Designing a minibinder for bacterial ThiS

A lone phenylalanine sits near the C-terminus of ThiS, a bacterial sulfur carrier in thiamine biosynthesis and the target here. Beyond it runs a glycine-rich tail, and beside it lie short strands bearing both hydrophobic and acidic side chains, with several arginines close by. The binder is a helical miniprotein of 91 residues that meets this surface mainly with its second and fifth helices.

Target sequence: MRTTVSIVVNGEDRAAKPGDTVTDLLHELGLDARRVAIERNLEILPRPKWIETAVEAGDRYEIVQFVGGG

Starting binder: MSEEAFQRLLAEVEARIKKLSTPLRLMWALANDNGVFPEDPGALERLLELLKAGDDEAIAEHYARLIAEEAGNPAVYDEAMRKYREMMAAQ

Co-folded model of the target and the binder:
């Protein structure tokens, strides 16, 4: 009976949808994938892995994005 | 260089990257195509020497320069360093 997946993003609690991938999470956060780096559970998550990595309850994400000009 | 020597170099760099703080690992990932190691042996050797020196600020500055170069915008260097310092302060 799970309606959400509880995670932490940049130190803040957040709910994700069951079945979300990391790619889906980025869309939900409104982030531009071009200028983003992700650490998942203390390990850098390489870009090719984003679409195949499921968001799991208890996951901790550190996400950095540059919004520089251009 | 031989394949064997290259693999030893890569393994040593990887081990040292794993010991970096989260802010530095994220800076590295931004500068290096989201965590992909350089395939150029010379670049990998220079990275190893930087990591062996163990100066986190110098490591961050190195990656900020690479990020700014890729962006084609020198102002990005200051933004990258500011983000690094913000992440360090949040720990």
């Amino acid at each position: 009976m799970r309606t959400t997946v509880s995670i932490v993003v940049n130190g803040e609690d957040r709910a994700a949808k069951p079945g979300d991938t990391v790619t889906d999470l980025l869309h939900e956060l409104g982030l531009d994938a071009r200028r983003v780096a992700i650490e998942r559970n203390l390990e850098i998550l390489p870009r090719p892995k984003w679409i195949e990595t499921a968001v799991e309850a208890g996951d901790r994400y550190e996400i950095v994005q540059f919004v520089g000009g251009g | 260089m031989s394949e064997e020597a290259f693999q030893r170099l890569l393994a040593e760099v990887e081990a040292r990257i794993k010991k970096l703080s989260t802010p530095l690992r994220l800076m590295w990932a931004l500068a290096n195509d989201n965590g992909v190691f350089p395939e150029d042996p010379g670049a990998l050797e220079r990275l190893l020497e930087l990591l062996k020196a163990g100066d986190d600020e110098a490591i961050a500055e190195h990656y900020a320069r690479l990020i700014a170069e890729e962006a084609g915008n020198p102002a990005v260097y200051d933004e990258a360093m500011r983000k690094y310092r913000e992440m360090m302060a949040a720990q």

All structures and binding effects here are model predictions, so experiments might tell a different story. Each round mutates the best binder so far, called the reference, and is judged against it.

Round 1. The mutation p.Met87Val shortens a side chain in the binder's helix 5 that rests on target Val64. It is predicted to hurt binding. The variant has no reliable docked position, so its contacts are unknown. Valine has less reach than methionine and is less comfortable in a helix, and either could contribute.

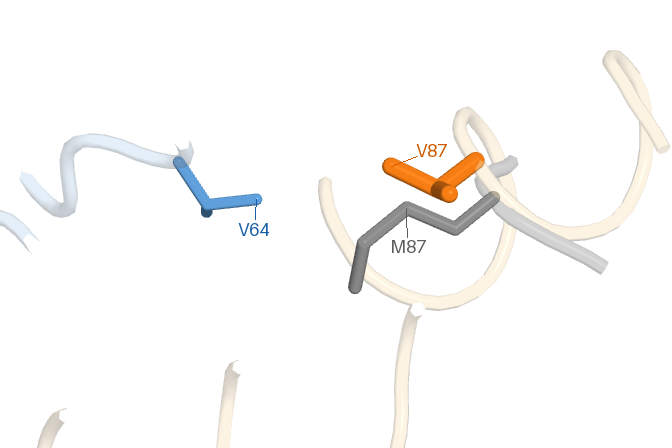
Close-up of p.Met87Val beside target Val64, with the old side chain in gray, the new one in orange and the target in blue. Only one of the repeated predictions is pictured each time, with dashes for its possible hydrogen bonds; the text follows the consensus of the predictions, so the two can differ.

Round 2. In helix 2, p.Arg25Trp replaces an arginine that forms a salt bridge with target Glu39, hydrogen-bonds to the backbone of Leu42 and lies against Ile44. On this prediction, the mutation would make binding weaker. No trustworthy arrangement of the complex emerges. Tryptophan could in principle cover an isoleucine, but it offers the glutamate no positive charge, which may be the greater need.

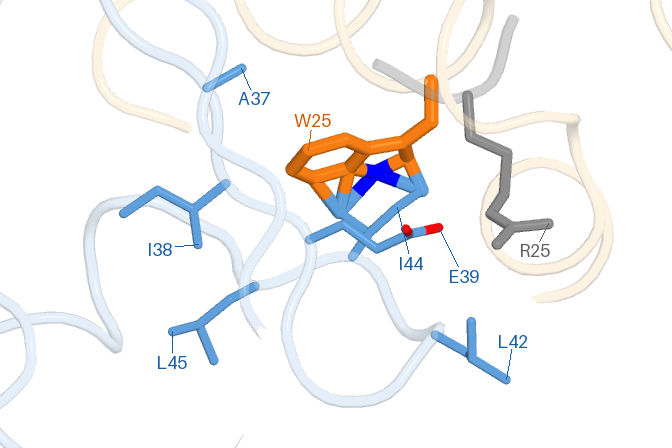
The p.Arg25Trp site, with target residues including Glu39, Leu42 and Ile44.

Round 3. The mutation p.Pro38Glu changes a binder loop residue that has no lasting contact with ThiS. Benchmarked against the reference, the variant ranks far higher for predicted binding and becomes the new reference. Glu38 makes no stable contact either, but nearby binder Asp33 now packs against target Arg47 and hydrogen-bonds with it. Meanwhile, binder Trp28 and Ala29 leave target Ile44, and binder Thr22 loses its packing on target Glu39. Removing the rigid proline may let the end of helix 2 settle differently on the target.

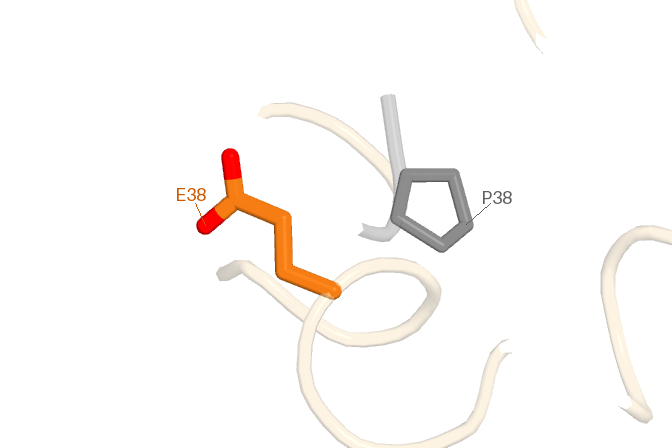
The p.Pro38Glu site, with the old binder overlaid on the new pose and no target residue near enough to draw.

Round 4. The mutation p.Leu30Asn puts a polar amide in helix 2, where leucine nestles against target Arg35, Val36 and Phe66. The modeling suggests that this greatly loosens binding compared with the reference. The binder cannot be placed with confidence. Asparagine is close to leucine in size, so the loss of hydrophobic surface is a plausible cause in this setting.

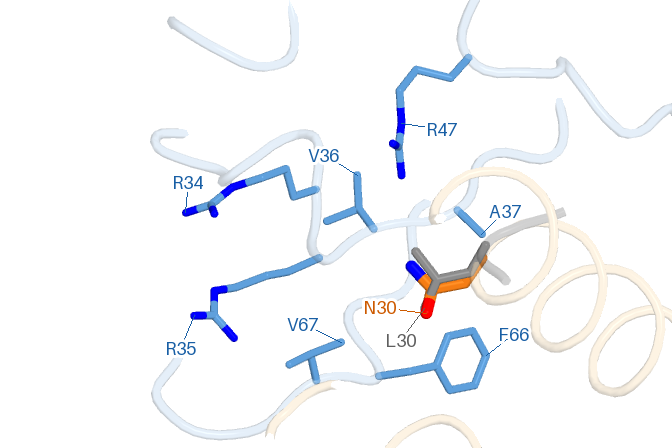
The p.Leu30Asn site among target Arg35, Val36, Phe66 and their neighbors.

Round 5. The pair p.Thr22Ser + p.Arg25Leu alters two helix 2 partners of target Glu39: Thr22 hydrogen-bonds to it, while Arg25 forms the salt bridge and also touches target Ile44. With both mutations, predicted binding comes out much weaker than for the reference. The complex is too uncertain to read contacts from. Losing the positive charge would fit round 2, but the serine's share of the damage cannot be separated out.

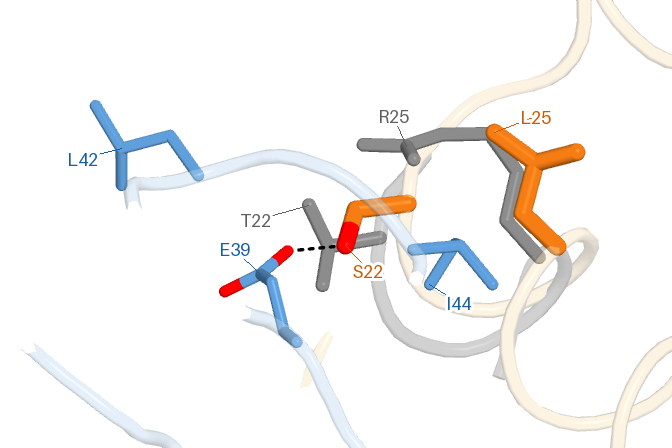
Binder p.Thr22Ser + p.Arg25Leu with target Glu39, Leu42 and Ile44.

Round 6. Near the end of helix 2, p.Asp33Phe replaces the aspartate that packs against and hydrogen-bonds with target Arg47. When binding is computed, the mutation hurts it. The ring touches target Pro46, Arg47 and Pro48, and the hydrogen bond from the binder's own backbone survives, but the one to the Arg47 backbone disappears. Broader packing apparently does not make up for losing that bond and a negative charge beside an arginine.

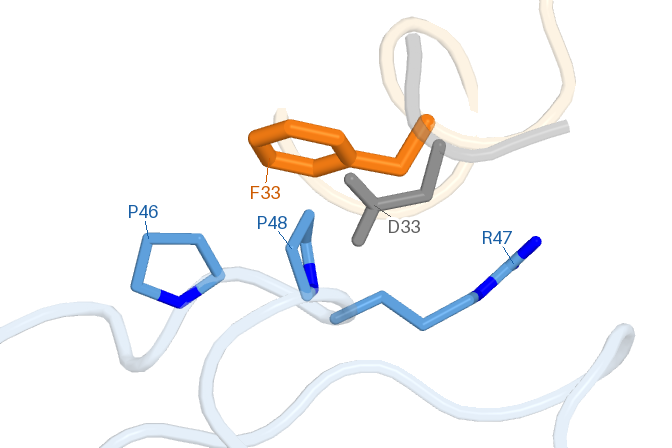
Binder p.Asp33Phe next to target Pro46, Arg47 and Pro48.

Round 7. In helix 5, p.Glu79Asp trims one carbon from a glutamate that only grazes Val67 and Gly68 in the target's tail. By this prediction, binding would be stronger, and the variant takes over as the reference. Asp79 rests on Val67 and hydrogen-bonds to its backbone. Binder Ala75 also reaches target Gly68, while binder Lys83 gains packing on target Gln65 and a bond to its backbone. The charge is unchanged, so the likely benefit is geometric, with the shorter side chain letting the tail lie closer along the helix.

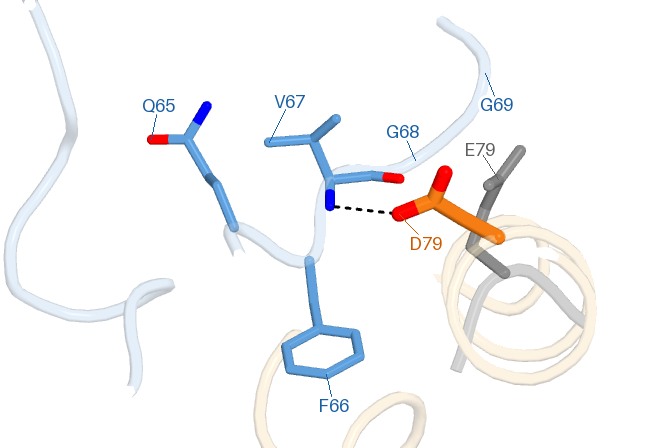
Binder p.Glu79Asp alongside the target tail from Gln65 to Gly69.

Round 8. The mutation p.Asn34Glu changes a helix 2 residue that hydrogen-bonds to target Arg47 and to the backbone of target Arg34. Set against the reference, this variant ranks far lower for predicted binding. Glu34 scarcely reaches Arg47, and binder Glu70 loses its salt bridges to target Arg34 and Arg35, although some hydrophobic contacts appear elsewhere. An acid looks attractive among arginines, but glutamate is longer than asparagine and its side chain cannot donate a hydrogen bond, which probably spoils the fit.

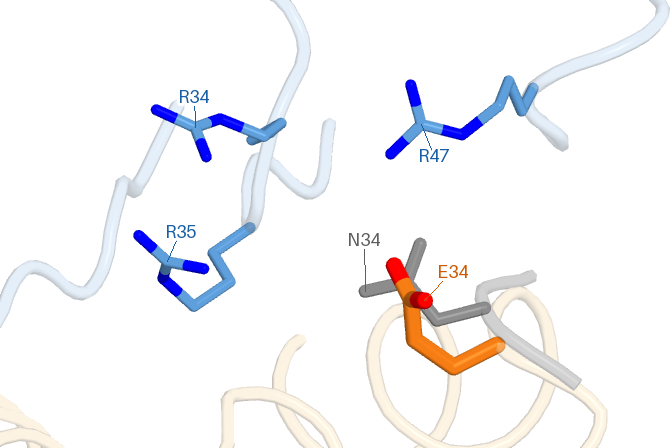
Binder p.Asn34Glu with target Arg34, Arg35 and Arg47.

Round 9. The mutation p.Leu30Asn returns, now in a binder carrying Asp79, where the leucine still touches target Arg35, Val36 and Phe66. The modeled complex suggests that it loosens binding relative to the reference. This time the contacts are readable: Asn30 hydrogen-bonds to the backbones of target Arg34 and Val36 and stays against Phe66. That ring gains binder Ile67 as a neighbor but loses binder Lys83. Here the new bonds may not repay the cost of stripping water from an amide and giving up leucine's packing.

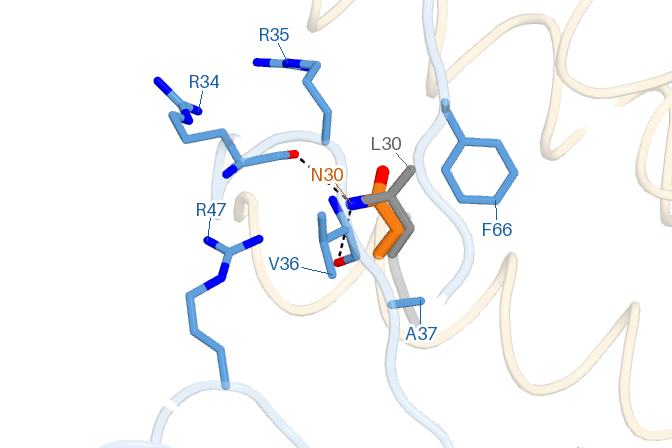
Binder p.Leu30Asn with target residues including Arg34, Val36 and Phe66.

Round 10. In helix 5, p.Lys83Arg swaps out a lysine that lies across target Val64, Gln65 and Phe66 and bonds to the Gln65 backbone. With arginine, computed binding comes out weaker than for the reference. Arg83 keeps Val64 and Phe66 but lets go of Gln65. Binder Asp79 also loses its bond to target Val67, and binder Ala75 parts from target Gly68. The bulkier head group seems to disturb the seating of the whole tail.

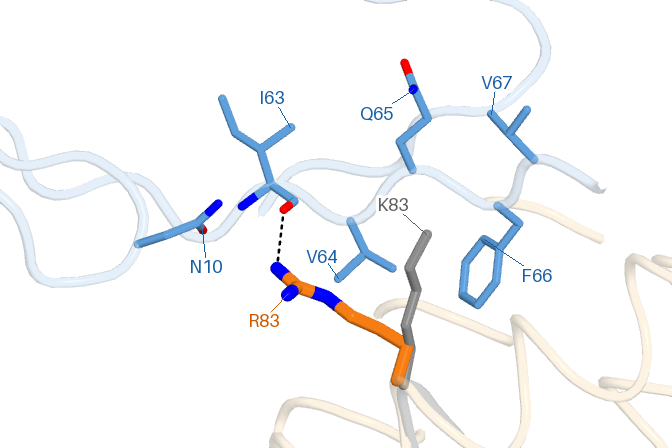
The p.Lys83Arg site, with target residues including Val64, Gln65, Phe66 and Val67.

Round 11. The mutation p.Leu30Arg puts a long, charged side chain where leucine meets target Arg35, Val36 and Phe66. It hurts predicted binding badly. Of those partners, Arg30 retains only Phe66. Binder Asn34 loses its hydrogen bonds to target Arg34 and Arg47, while binder Asp33 trades its bond to the Arg47 backbone for a salt bridge. Crowding and repulsion among the target's arginines are both plausible causes.

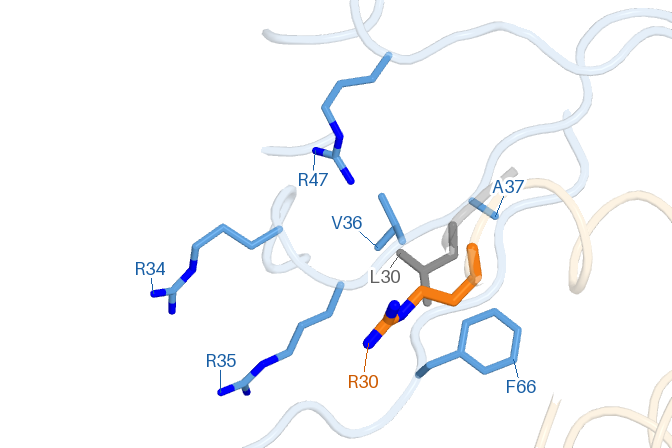
Binder p.Leu30Arg amid target Arg34, Arg35, Arg47, Phe66 and nearby residues.

Round 12. The pair p.Leu30Asn + p.Tyr63Leu again replaces the leucine touching target Arg35, Val36 and Phe66, along with a helix 4 tyrosine that has no persistent target contact. On this prediction, the pair would make binding stronger, and both mutations enter the reference. Asn30 makes the same contacts as in round 9, and Leu63 stays off the interface. Binder Ile67 and Val76 meet target Phe66, and binder Leu26 meets target Val64, while binder Lys83 and Met87 give up some packing. Only Leu63 distinguishes this variant from round 9, so it makes the difference when Asn30 is present, perhaps by changing how the binder's helices fit together. Its effect without Asn30 is untested.

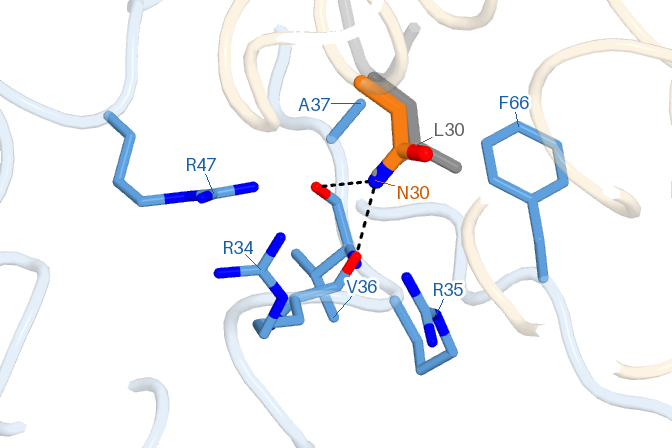
The p.Leu30Asn half of the pair, with target residues including Arg34, Val36 and Phe66.

Round 13. The mutation p.Leu26His changes a helix 2 leucine that spans target Ala37, Ile38, Glu39, Ile44 and Val64. Compared with the reference, the variant ranks far lower for computed binding. His26 touches only Glu39 and Val64, and binder Thr22 loses its hydrogen bond to Glu39. A flat, polar ring is probably a poor match for this largely hydrophobic patch.

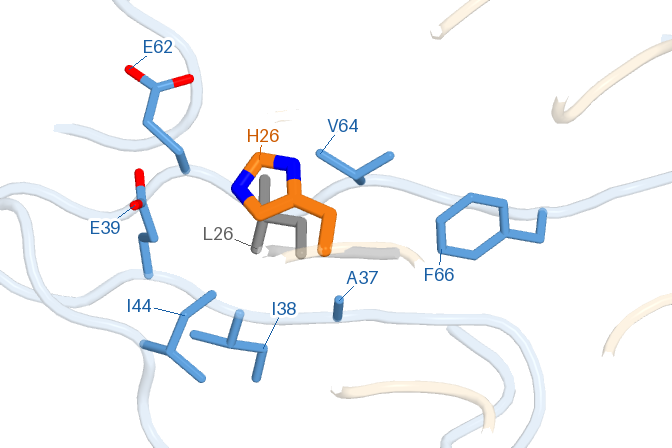
Binder p.Leu26His facing target Ala37, Ile38, Glu39, Ile44, Val64 and their surroundings.

Round 14. In helix 5, p.Ala75Leu enlarges a residue that touches target Gly68. The modeled complex suggests essentially no change in binding, so the reference keeps its alanine. Leu75 touches the same glycine and nothing more, presumably because the tail offers no pocket for the extra bulk.

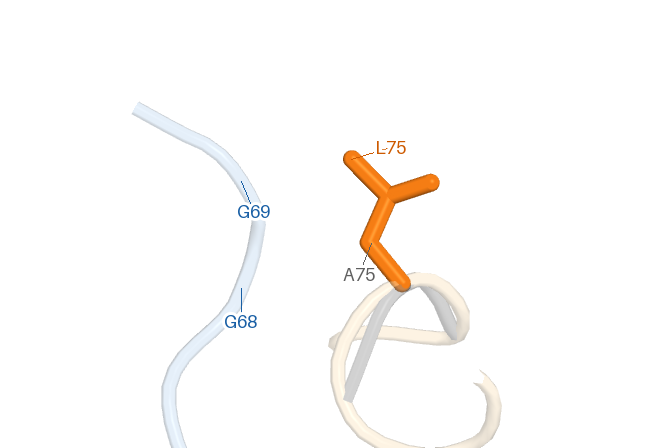
Binder p.Ala75Leu beside target Gly68 and Gly69.

Round 15. The pair p.Asn30Phe + p.Asp79Glu alters both main helices. Asn30 bonds to the backbones of target Arg34 and Val36 and touches Phe66, while Asp79 holds target Val67. With these mutations, predicted binding comes out weaker than for the reference. Phe30 lies against target Arg35, Val36 and Phe66 without the hydrogen bonds, and Glu79 merely brushes Val67. Binder Ala75 and Val76 also lose tail contacts, and binder Glu70 loses its salt bridge to target Arg34. Round 7 makes the glutamate a suspect, leaving the phenylalanine's own effect unresolved.

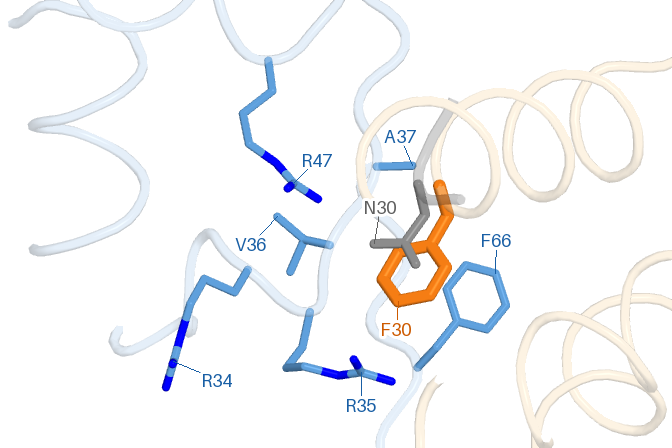
The p.Asn30Phe half of the pair, with target residues including Arg35, Val36 and Phe66.

Round 16. The pair p.Asp33Asn + p.Ala80Asn neutralizes the helix 2 partner of target Arg47 and enlarges a helix 5 alanine that sits against target Phe66. Together they are predicted to hurt binding severely. No dependable pose results, so contacts cannot show why. The lost charge, a polar group pressed against the ring, or both could be responsible.

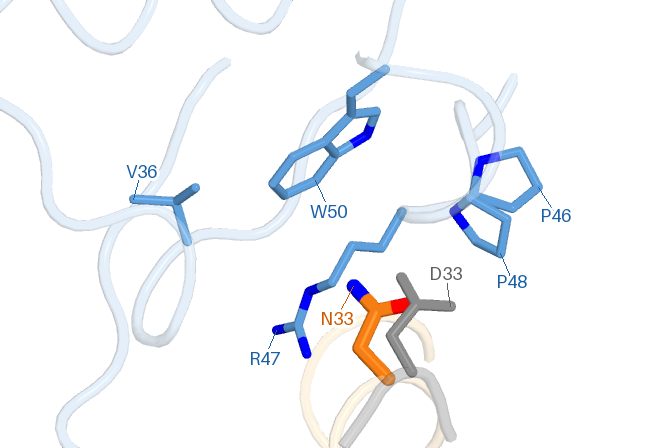
The p.Asp33Asn half of the pair, with target Val36, Pro46, Arg47, Pro48 and Trp50.

Round 17. The mutation p.Ala75Ser adds a hydroxyl to the helix 5 alanine resting on target Gly68. On this prediction, binding would be about the same, and the reference stands. Ser75 hydrogen-bonds to the backbone of target Gly69, while the backbone of binder Asp33 loses its bond to target Arg47. A bond near the tip of a flexible tail may be worth little, since water competes for it.

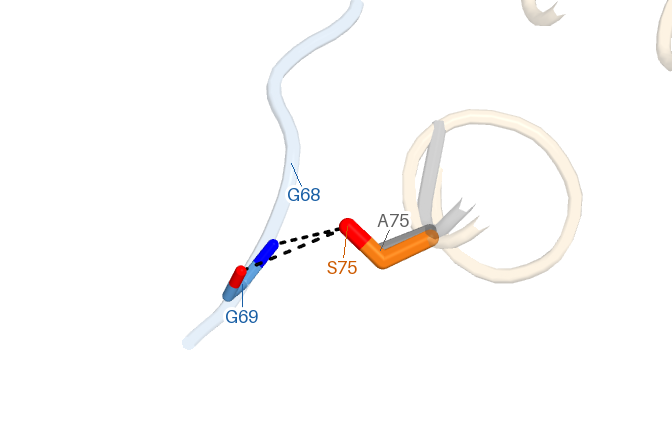
Binder p.Ala75Ser beside target Gly68 and Gly69.

The best design overall comes from round 12 and carries p.Leu30Asn + p.Pro38Glu + p.Tyr63Leu + p.Glu79Asp. Its predicted binding is far better than that of the starting design, and its interface is modeled with confidence.

Final binder: MSEEAFQRLLAEVEARIKKLSTPLRLMWANANDNGVFEEDPGALERLLELLKAGDDEAIAEHLARLIAEEAGNPAVYDDAMRKYREMMAAQ

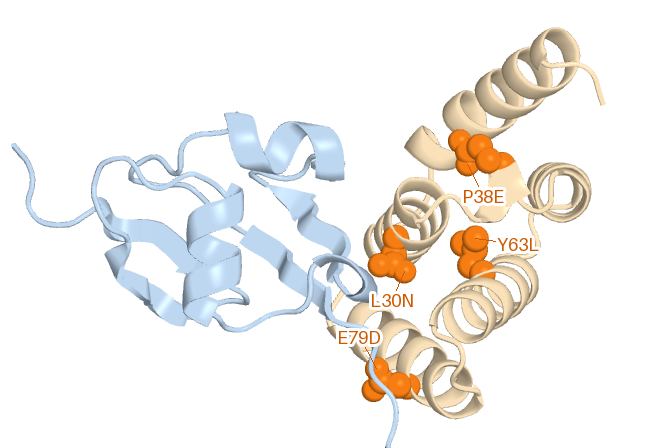
The final complex, with ThiS in pale blue, the binder in pale orange and the side chains that differ from the start as orange spheres.

So what does ThiS want from a binder? Along binder helix 2, the predictions favor an aliphatic Leu26 on the hydrophobic patch, with a hydrogen-bonding Thr22 and a positive Arg25 addressing target Glu39. Near the target's arginines they favor the binder's short, polar Asp33 and Asn34, with Glu70 supplying salt bridges from helix 4. Binder position 30 depends on context: leucine is preferred while the binder has Tyr63, but asparagine, bonding to the target backbone, does well alongside Leu63.

At the tail, the favored design surrounds target Phe66 with binder Met27, Asn30, Ile67, Val76 and Ala80, a mostly hydrophobic cradle. Binder Asp79 and Lys83 hold the target backbone on either side of the ring, and even replacements of the same charge do worse in the predictions. Binder position 75 is more forgiving, accepting alanine, leucine or serine.

The predictions argue against aromatic rings at binder positions 25, 26 and 33, arginine at 30, glutamate at 34 and valine at 87. They also favor looking beyond the contact surface, where binder Glu38 and Leu63 appear to help by changing how other residues meet the target.